# Reshaping a minibinder against ribonuclease VapC

The binder covered a largely helical surface of the bacterial ribonuclease VapC. On one helix of the target, acidic and basic side chains surrounded a small hydrophobic patch, while a neighboring helix and an aspartate-bearing loop extended the site.

Target sequence: MAVSVFLDTSVLLAGLVDFGPRSAPAQSLLHAVAEKRVRDATTAWHCCLEFFSVATRLPPEYRVSPSDAAVLLREEVFSRMAVHDLPATDRMAMLQAAARDGIAGGRIYDAHIAEVARAADANVVVTDNRRHFLSALRHGMRVETPDEFVAGLRNKRS

Starting minibinder, 88 residues: SRFEELLEIFESKLEKNGVNEITEEQTKRFIADLVSKYERIKEEGDEFSEFLLRIFLHNFFRATLGKGLDEVFTEDDVEEIYDFLESN

Structure prediction before any mutation:
Amino acid sequence: MAVSVFLDTSVLLAGLVDFGPRSAPAQSLLHAVAEKRVRDATTAWHCCLEFFSVATRLPPEYRVSPSDAAVLLREEVFSRMAVHDLPATDRMAMLQAAARDGIAGGRIYDAHIAEVARAADANVVVTDNRRHFLSALRHGMRVETPDEFVAGLRNKRS
Amino acid sequence: SRFEELLEIFESKLEKNGVNEITEEQTKRFIADLVSKYERIKEEGDEFSEFLLRIFLHNFFRATLGKGLDEVFTEDDVEEIYDFLESN
Repeated sequence: MAVSVFLDTSVLLAGLVDFGPRSAPAQSLLHAVAEKRVRDATTAWHCCLEFFSVATRLPPEYRVSPSDAAVLLREEVFSRMAVHDLPATDRMAMLQAAARDGIAGGRIYDAHIAEVARAADANVVVTDNRRHFLSALRHGMRVETPDEFVAGLRNKRS
Repeated sequence: SRFEELLEIFESKLEKNGVNEITEEQTKRFIADLVSKYERIKEEGDEFSEFLLRIFLHNFFRATLGKGLDEVFTEDDVEEIYDFLESN
């Protein structure tokens, strides 16, 4: 496929750990990845760590055991999409850019994830947290919600 | 084969529960993927828990029907699928 799609933590969580009807677009997206209708899906190693952390601490009705979380990541993420880390040569440049933009606290992790998407040459970032990816827009990546992205798949499907 | 037997069980349960919105192709792909995941999990020495089965079923029904597992299959349906997967 010509389009490289980056999926952030919010998509992994909603797509793998259903939170009700609102999760349906993320689940449709991961289903499309599983069926190879989206062939160039990517995510960040950091997003996998965040998935593991959040999923294992959810309220009891949603809580995923550590062993199940690892299996889900292997079977639904690592086996189906490219998992990227920030190249070593980009790390100091990312921190310097964050400093220039006044990024502080936990927002540094959002900046990190956005830079992984850029370094992986993603065309679109899919997220429920559009505000976290403002830098992606400046680098020419589109930022879409799962609902927006899935709607686009229907128009391109043959 | 194990794939064909599970597919037959799954299709029978879809029919029993009045589900006709899922295509035969979608069902075949899901069942093939489920069998493959089961085999790989066992090869790695991991446990294939009923919790994982419920997640895979739930996500499939949410993606294809917009419904959760509890809206489509009974507990007995899930147990029968699980028992089949765990059988010789």

The binder's second helix faced the target's Val71, Arg74, Glu75, Glu76 and Arg80. Its third helix ran from the target's Asp68 and Leu72 toward Asp18, Gln27 and His31. Every structure and outcome here came from computation, and none was measured in an assay. Each trial mutated the best design so far and was compared with it.

## Trial 1: N59Q+S87K

The binder's Asn59, in helix 3, hydrogen-bonded to the target's Gln27 and the backbone of Gly15. Ser87, in helix 4, had no steady contact. Introducing N59Q+S87K was predicted to raise binding, and both mutations were kept.

Gln59 retained only the backbone bond, and Lys87 made no lasting contact. The longer amide may have reached the backbone more comfortably, but neither mutation could be credited alone.

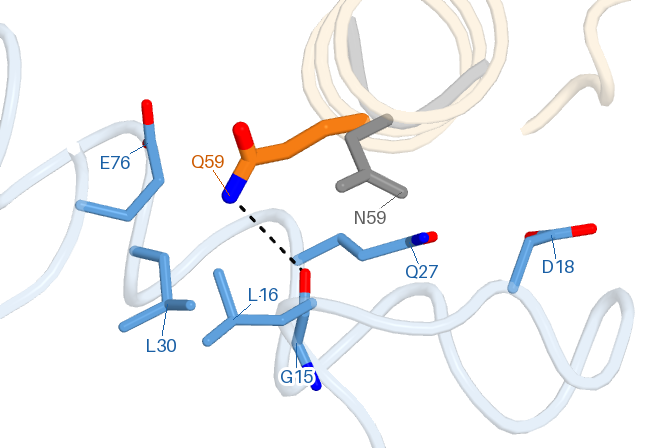
N59Q near the target's Gly15, Leu16 and Gln27, with the old side chain in gray, the new one in orange and target residues in blue. These views use one predicted model apiece and draw its polar contacts as dashes; the text goes by what most predictions agree on, which may be fewer bonds.

## Trial 2: I41M

The binder's Ile41, in helix 2, rested against the target's Val71. Benchmarked against the best design so far, the I41M variant ranked far lower for predicted binding and was dropped.

The variant could not be placed reliably on the target. Methionine is also hydrophobic, so the spot may have depended on isoleucine's compact, branched shape.

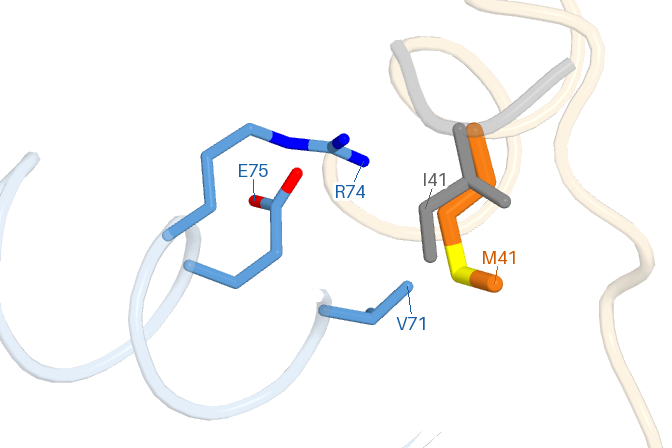
I41M beside the target's Val71, Arg74 and Glu75.

## Trial 3: D33Y+F51H

In helix 2, the binder's Asp33 formed a salt bridge with the target's Arg80 while lying near the like-charged Glu76. Phe51, in helix 3, touched the target's Val64 and Asp68. The D33Y+F51H variant was expected to be less able to bind and was set aside.

Its position on the target was uncertain. Losing a charge pair or making the ring more polar could each have hurt.

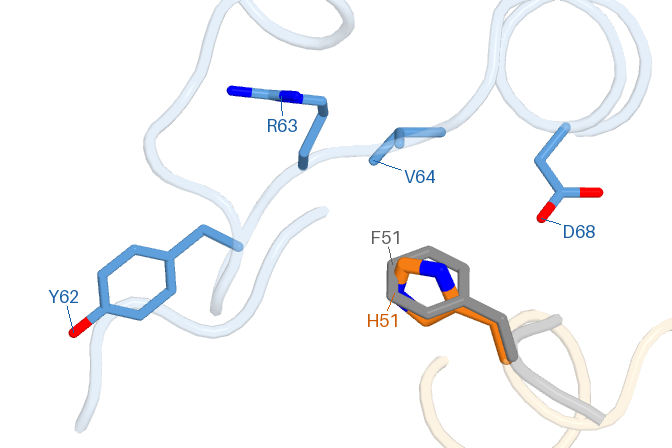
F51H near the target's Tyr62, Arg63, Val64 and Asp68.

## Trial 4: S49R

The binder's Ser49, in the loop before helix 3, hydrogen-bonded to the target's Asp68. Introducing S49R was predicted to lower binding sharply, so serine stayed.

No dependable complex emerged. Arginine might seem a natural partner for aspartate, but it was perhaps too long for a site that a small hydroxyl already reached.

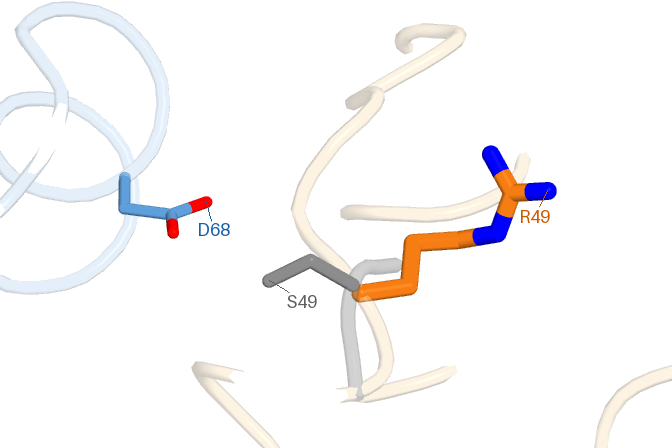
S49R beside the target's Asp68, with the variant laid onto the earlier design's pose.

## Trial 5: R40H+L52M

The binder's Arg40, in helix 2, formed a salt bridge with the target's Glu75. Leu52, in helix 3, nestled against the target's Asp68, Val71 and Leu72. The R40H+L52M variant ranked below the best design so far for predicted binding and was discarded.

Its placement was unresolved. Histidine is shorter than arginine and mostly neutral, while methionine is more flexible than leucine, so either mutation might have loosened the interface.

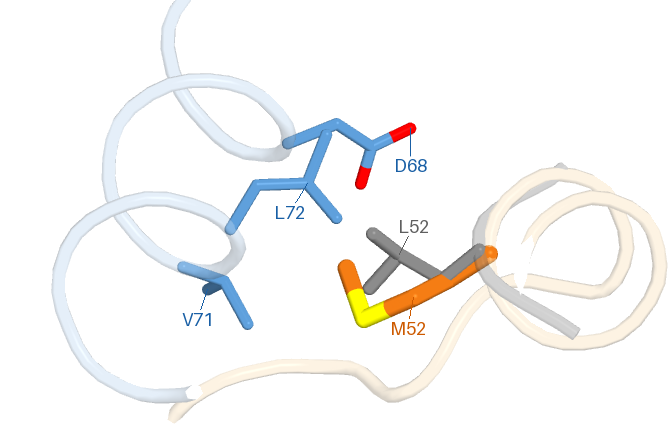
L52M among the target's Asp68, Val71 and Leu72.

## Trial 6: E44R+H58K

The binder's Glu44, in helix 2, lay against the target's Arg74, and His58, in helix 3, against the target's Asp18. The E44R+H58K variant was expected to be better able to bind, and it became the best design so far.

Arg44 still touched Arg74, despite their shared charge, and formed a salt bridge with Glu75. Lys58 stayed against Asp18. Both mutations put positive charge near an acidic target residue, which plausibly helped, though their contributions were not separated.

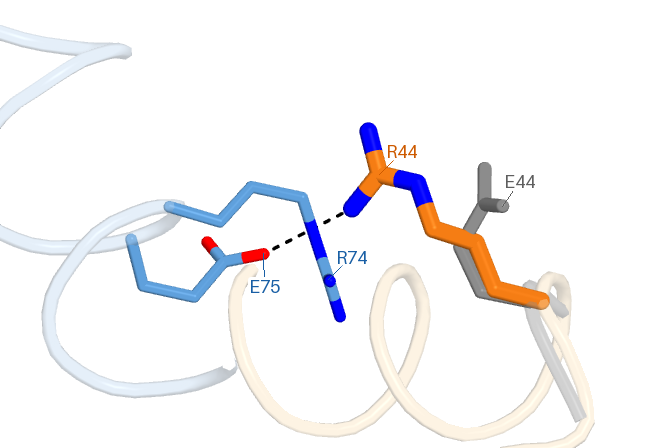
E44R beside the target's Arg74 and Glu75.

## Trial 7: D46E+F56L

The binder's Asp46, in the loop after helix 2, formed a salt bridge with the target's Arg74. Phe56, in helix 3, covered the target's Leu72 and Glu76. Introducing D46E+F56L was predicted to strengthen binding, and both were carried forward.

Glu46 kept the bridge, whereas Leu56 only grazed Glu76. The binder's Phe51 gained contact with the target's Arg63, but Ile41 lost touch with Glu75, as did Leu52 with Asp68, and the Arg44 salt bridge disappeared. Glutamate's extra reach may have helped, although these contacts did not clearly explain the gain.

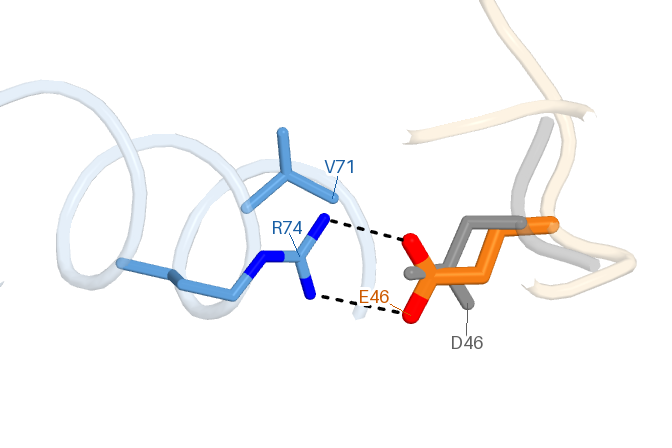
D46E near the target's Val71 and Arg74.

## Trial 8: E46K+F60Y

The binder's Glu46 paired with the target's Arg74, and Phe60, in helix 3, leaned on the target's His31. Against the best design so far, the E46K+F60Y variant ranked much lower for predicted binding and was not kept.

No trustworthy pose was found. Lysine probably turned attraction to Arg74 into repulsion, though the added tyrosine hydroxyl could also have contributed.

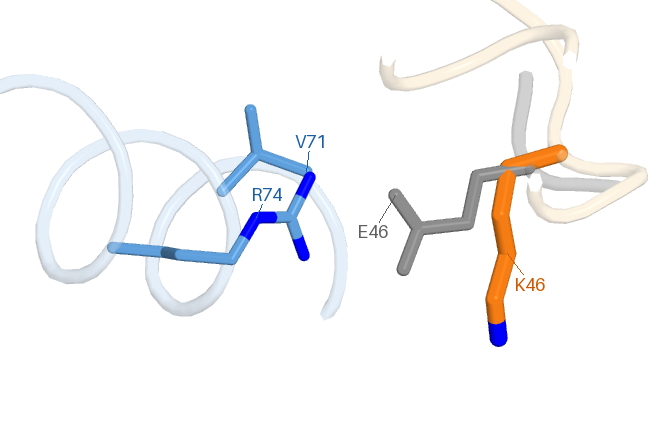
E46K near the target's Val71 and Arg74, with the variant laid onto the earlier design's pose.

## Trial 9: R40A

The binder's Arg40 still formed its salt bridge with the target's Glu75. The R40A variant was expected to be far less able to bind, and arginine was retained.

Ala40 made no steady contact. The binder's Arg44 took up a bridge to Glu75, apparently without making up the loss. This suggested that position 40 needed a long, positive side chain, consistent with the histidine variant in trial 5.

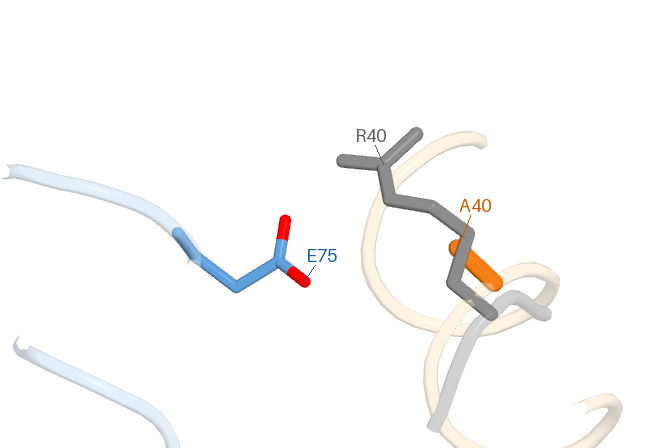
R40A opposite the target's Glu75.

## Trial 10: R62M

The binder's Arg62, in helix 3, stretched along the target's Asp18, Gly20, Pro21, Ala24 and Gln27, forming a salt bridge with Asp18. Introducing R62M was predicted to weaken binding greatly, and the mutation was dropped.

Met62 touched only Ala24 and Gln27. The binder's Lys58 gained a salt bridge to Asp18, but Phe51 left the target's Arg63, and Gln59 lost the hydrogen bond it had by then made to the backbone of Leu16. Methionine seemingly supplied part of arginine's packing without its charge or its reach into the loop.

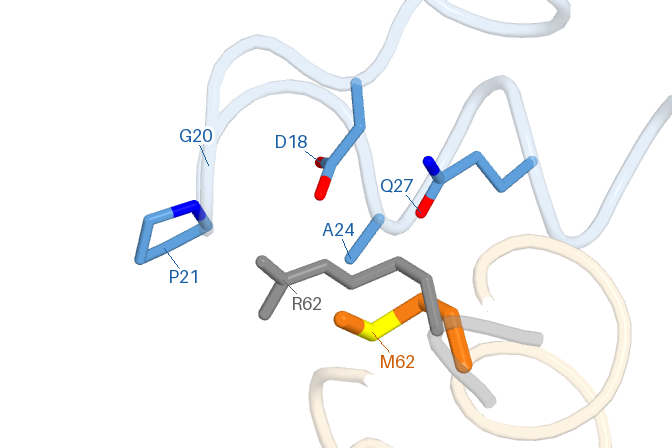
R62M near the target's Asp18, Gly20, Pro21, Ala24 and Gln27.

## Trial 11: R62H

The same binder arginine, spanning the target from Asp18 to Gln27, was next changed to histidine. Compared with the best design so far, the R62H variant ranked far lower for predicted binding, so Arg62 remained.

His62 touched the target's Ala24 and Gln27 and hydrogen-bonded to Ser28 and the Ala24 backbone. The binder's Gln59 switched its backbone partner from Leu16 to Gly15. The new hydrogen bonds apparently could not replace the Asp18 salt bridge and the loop contacts, which methionine had also given up.

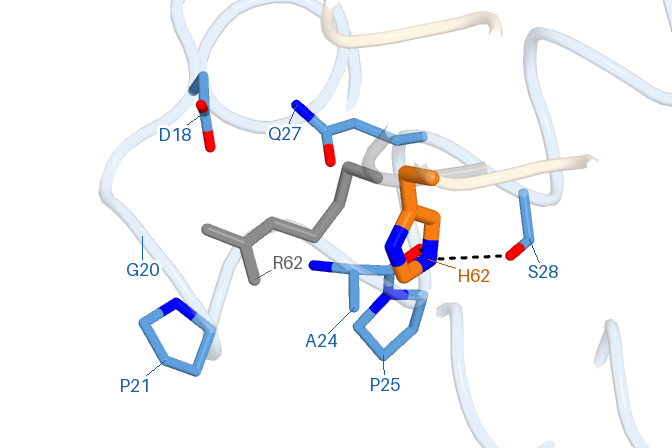
R62H near the target's Asp18, Ala24, Gln27 and Ser28.

## Trial 12: E50F

The binder's Glu50, early in helix 3, had no steady contact with the target. The E50F variant was expected to be better able to bind and was adopted.

Phe50 made no lasting contact either, so the contacts offered no explanation. An indirect effect on the binder's shape or overall charge was possible.

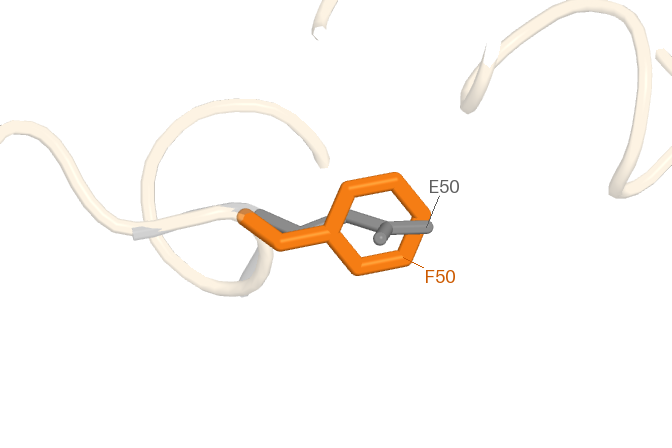
E50F, with no target residue close enough to be drawn.

## Trial 13: I55S+Q59L

In helix 3, the binder's Ile55 touched the target's Leu72, and Gln59 hydrogen-bonded to the backbone of the target's Leu16. Introducing I55S+Q59L was predicted to reduce binding substantially, and neither mutation was kept.

Ser55 had no steady contact, while Leu59 sat against Leu16 and Gln27 without the hydrogen bond. The binder's Leu52 gained contact with Val71, but Phe51 lost Arg63 and Arg62 no longer lay against Asp18. Shrinking a hydrophobic side chain and removing a polar anchor were both plausible causes.

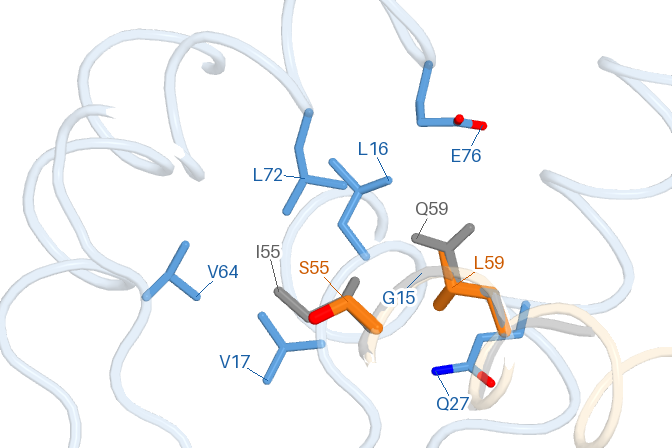
I55S+Q59L near the target's Leu16, Val17, Gln27 and Leu72.

## Trial 14: L56F

The binder's Leu56, introduced in trial 7, only brushed the target's Leu72 and Glu76. The L56F variant, which restored the starting residue, ranked above the best design so far for predicted binding and replaced it.

Phe56 settled against both residues. The binder's Leu52 also gained contact with the target's Val71, and Ile55 with Val17. The larger ring probably filled this space better, hinting that the gain in trial 7 had come from D46E.

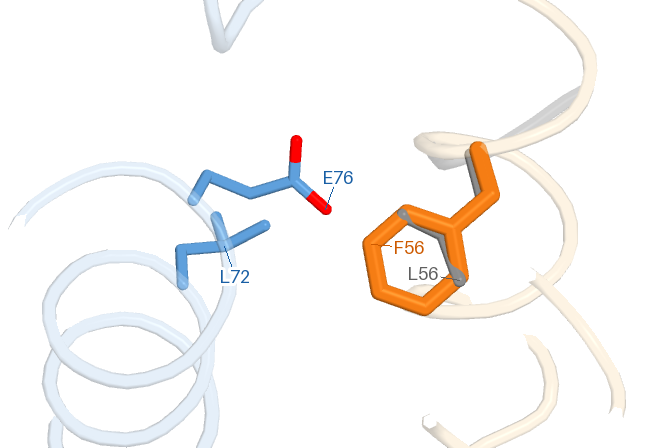
L56F beside the target's Leu72 and Glu76.

## Trial 15: K37P+R62W

The binder's Lys37, in helix 2, lay along the target's Glu75 and formed a salt bridge with Glu76, near the like-charged Arg80. Arg62 held its bridge to the target's Asp18 and its contacts through to Gln27. The K37P+R62W variant was expected to be much less able to bind and was discarded.

It could not be positioned with confidence. Both mutations removed the positive partner of a salt bridge, and proline may also have distorted helix 2.

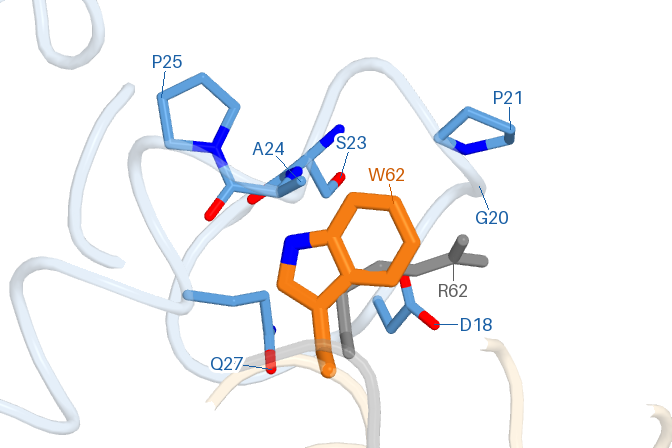
R62W near the target's Asp18, Pro21, Ala24 and Gln27, with the variant laid onto the earlier design's pose.

## Trial 16: R29I+L52R

The binder's Arg29, in helix 2, formed a salt bridge with the target's Glu35, and Leu52 sat among the target's Asp68, Val71 and Leu72. Introducing R29I+L52R was predicted to lower binding steeply, and the pair was dropped.

The complex had no reliable arrangement. Isoleucine could not keep the bridge, and arginine probably fitted the hydrophobic patch poorly, but the two effects could not be told apart.

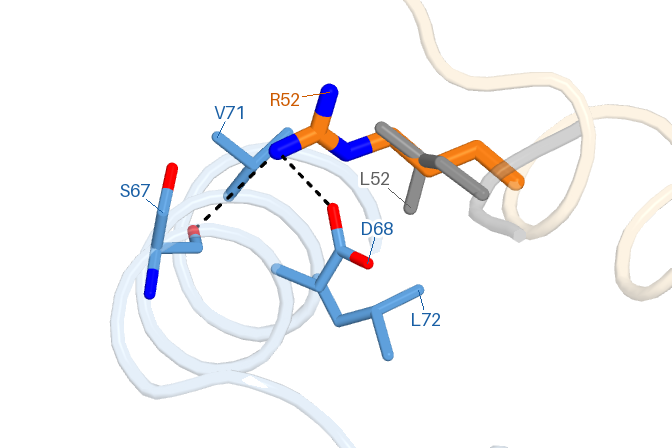
L52R near the target's Ser67, Asp68, Val71 and Leu72.

## The final design

The best design overall came from trial 14 and carried E44R+D46E+E50F+H58K+N59Q+S87K. It ranked far above the start for predicted binding, with a confidently modelled interface.

Final sequence: SRFEELLEIFESKLEKNGVNEITEEQTKRFIADLVSKYERIKERGEEFSFFLLRIFLKQFFRATLGKGLDEVFTEDDVEEIYDFLEKN

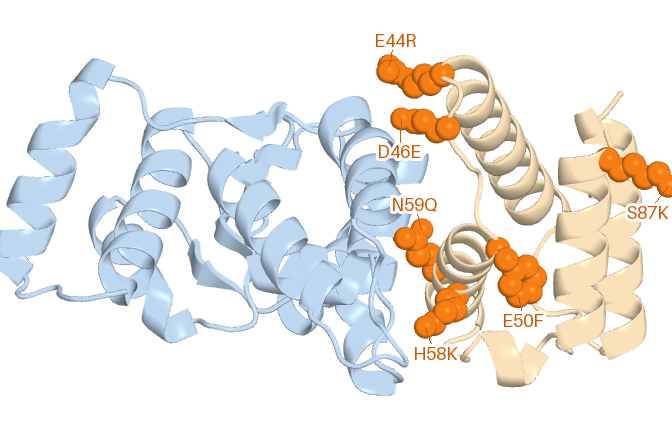
The final complex, with the target in pale blue, the binder in pale orange and the side chains that differ from the start as orange spheres.

## What this target wants from a binder

The predictions favored well-fitted hydrophobic side chains over the target's Val71 and Leu72. Single mutations supported the binder's Ile41 over methionine and Phe56 over leucine. Leu52 and Ile55 completed this patch, flanked by Phe51 and Phe60, though all four were changed only alongside other mutations.

Around the patch, the predictions favored complementary charges, most clearly the binder's Arg40 against Glu75 and Arg62 against Asp18 and its loop. The final design also paired binder Arg29, Asp33, Lys37 and Glu46 with target Glu35, Arg80, Glu76 and Arg74, respectively. A small hydroxyl at binder position 49 suited Asp68, and an amide at 59 reached the target's backbone.

The changes to avoid, by these predictions, were replacing Arg40 or Arg62 with neutral residues, enlarging Ser49 to arginine, and altering the shapes at positions 41 and 56. With less certainty, they also argued against positive charge at 46, proline at 37, and polar or charged side chains at 52 and 55.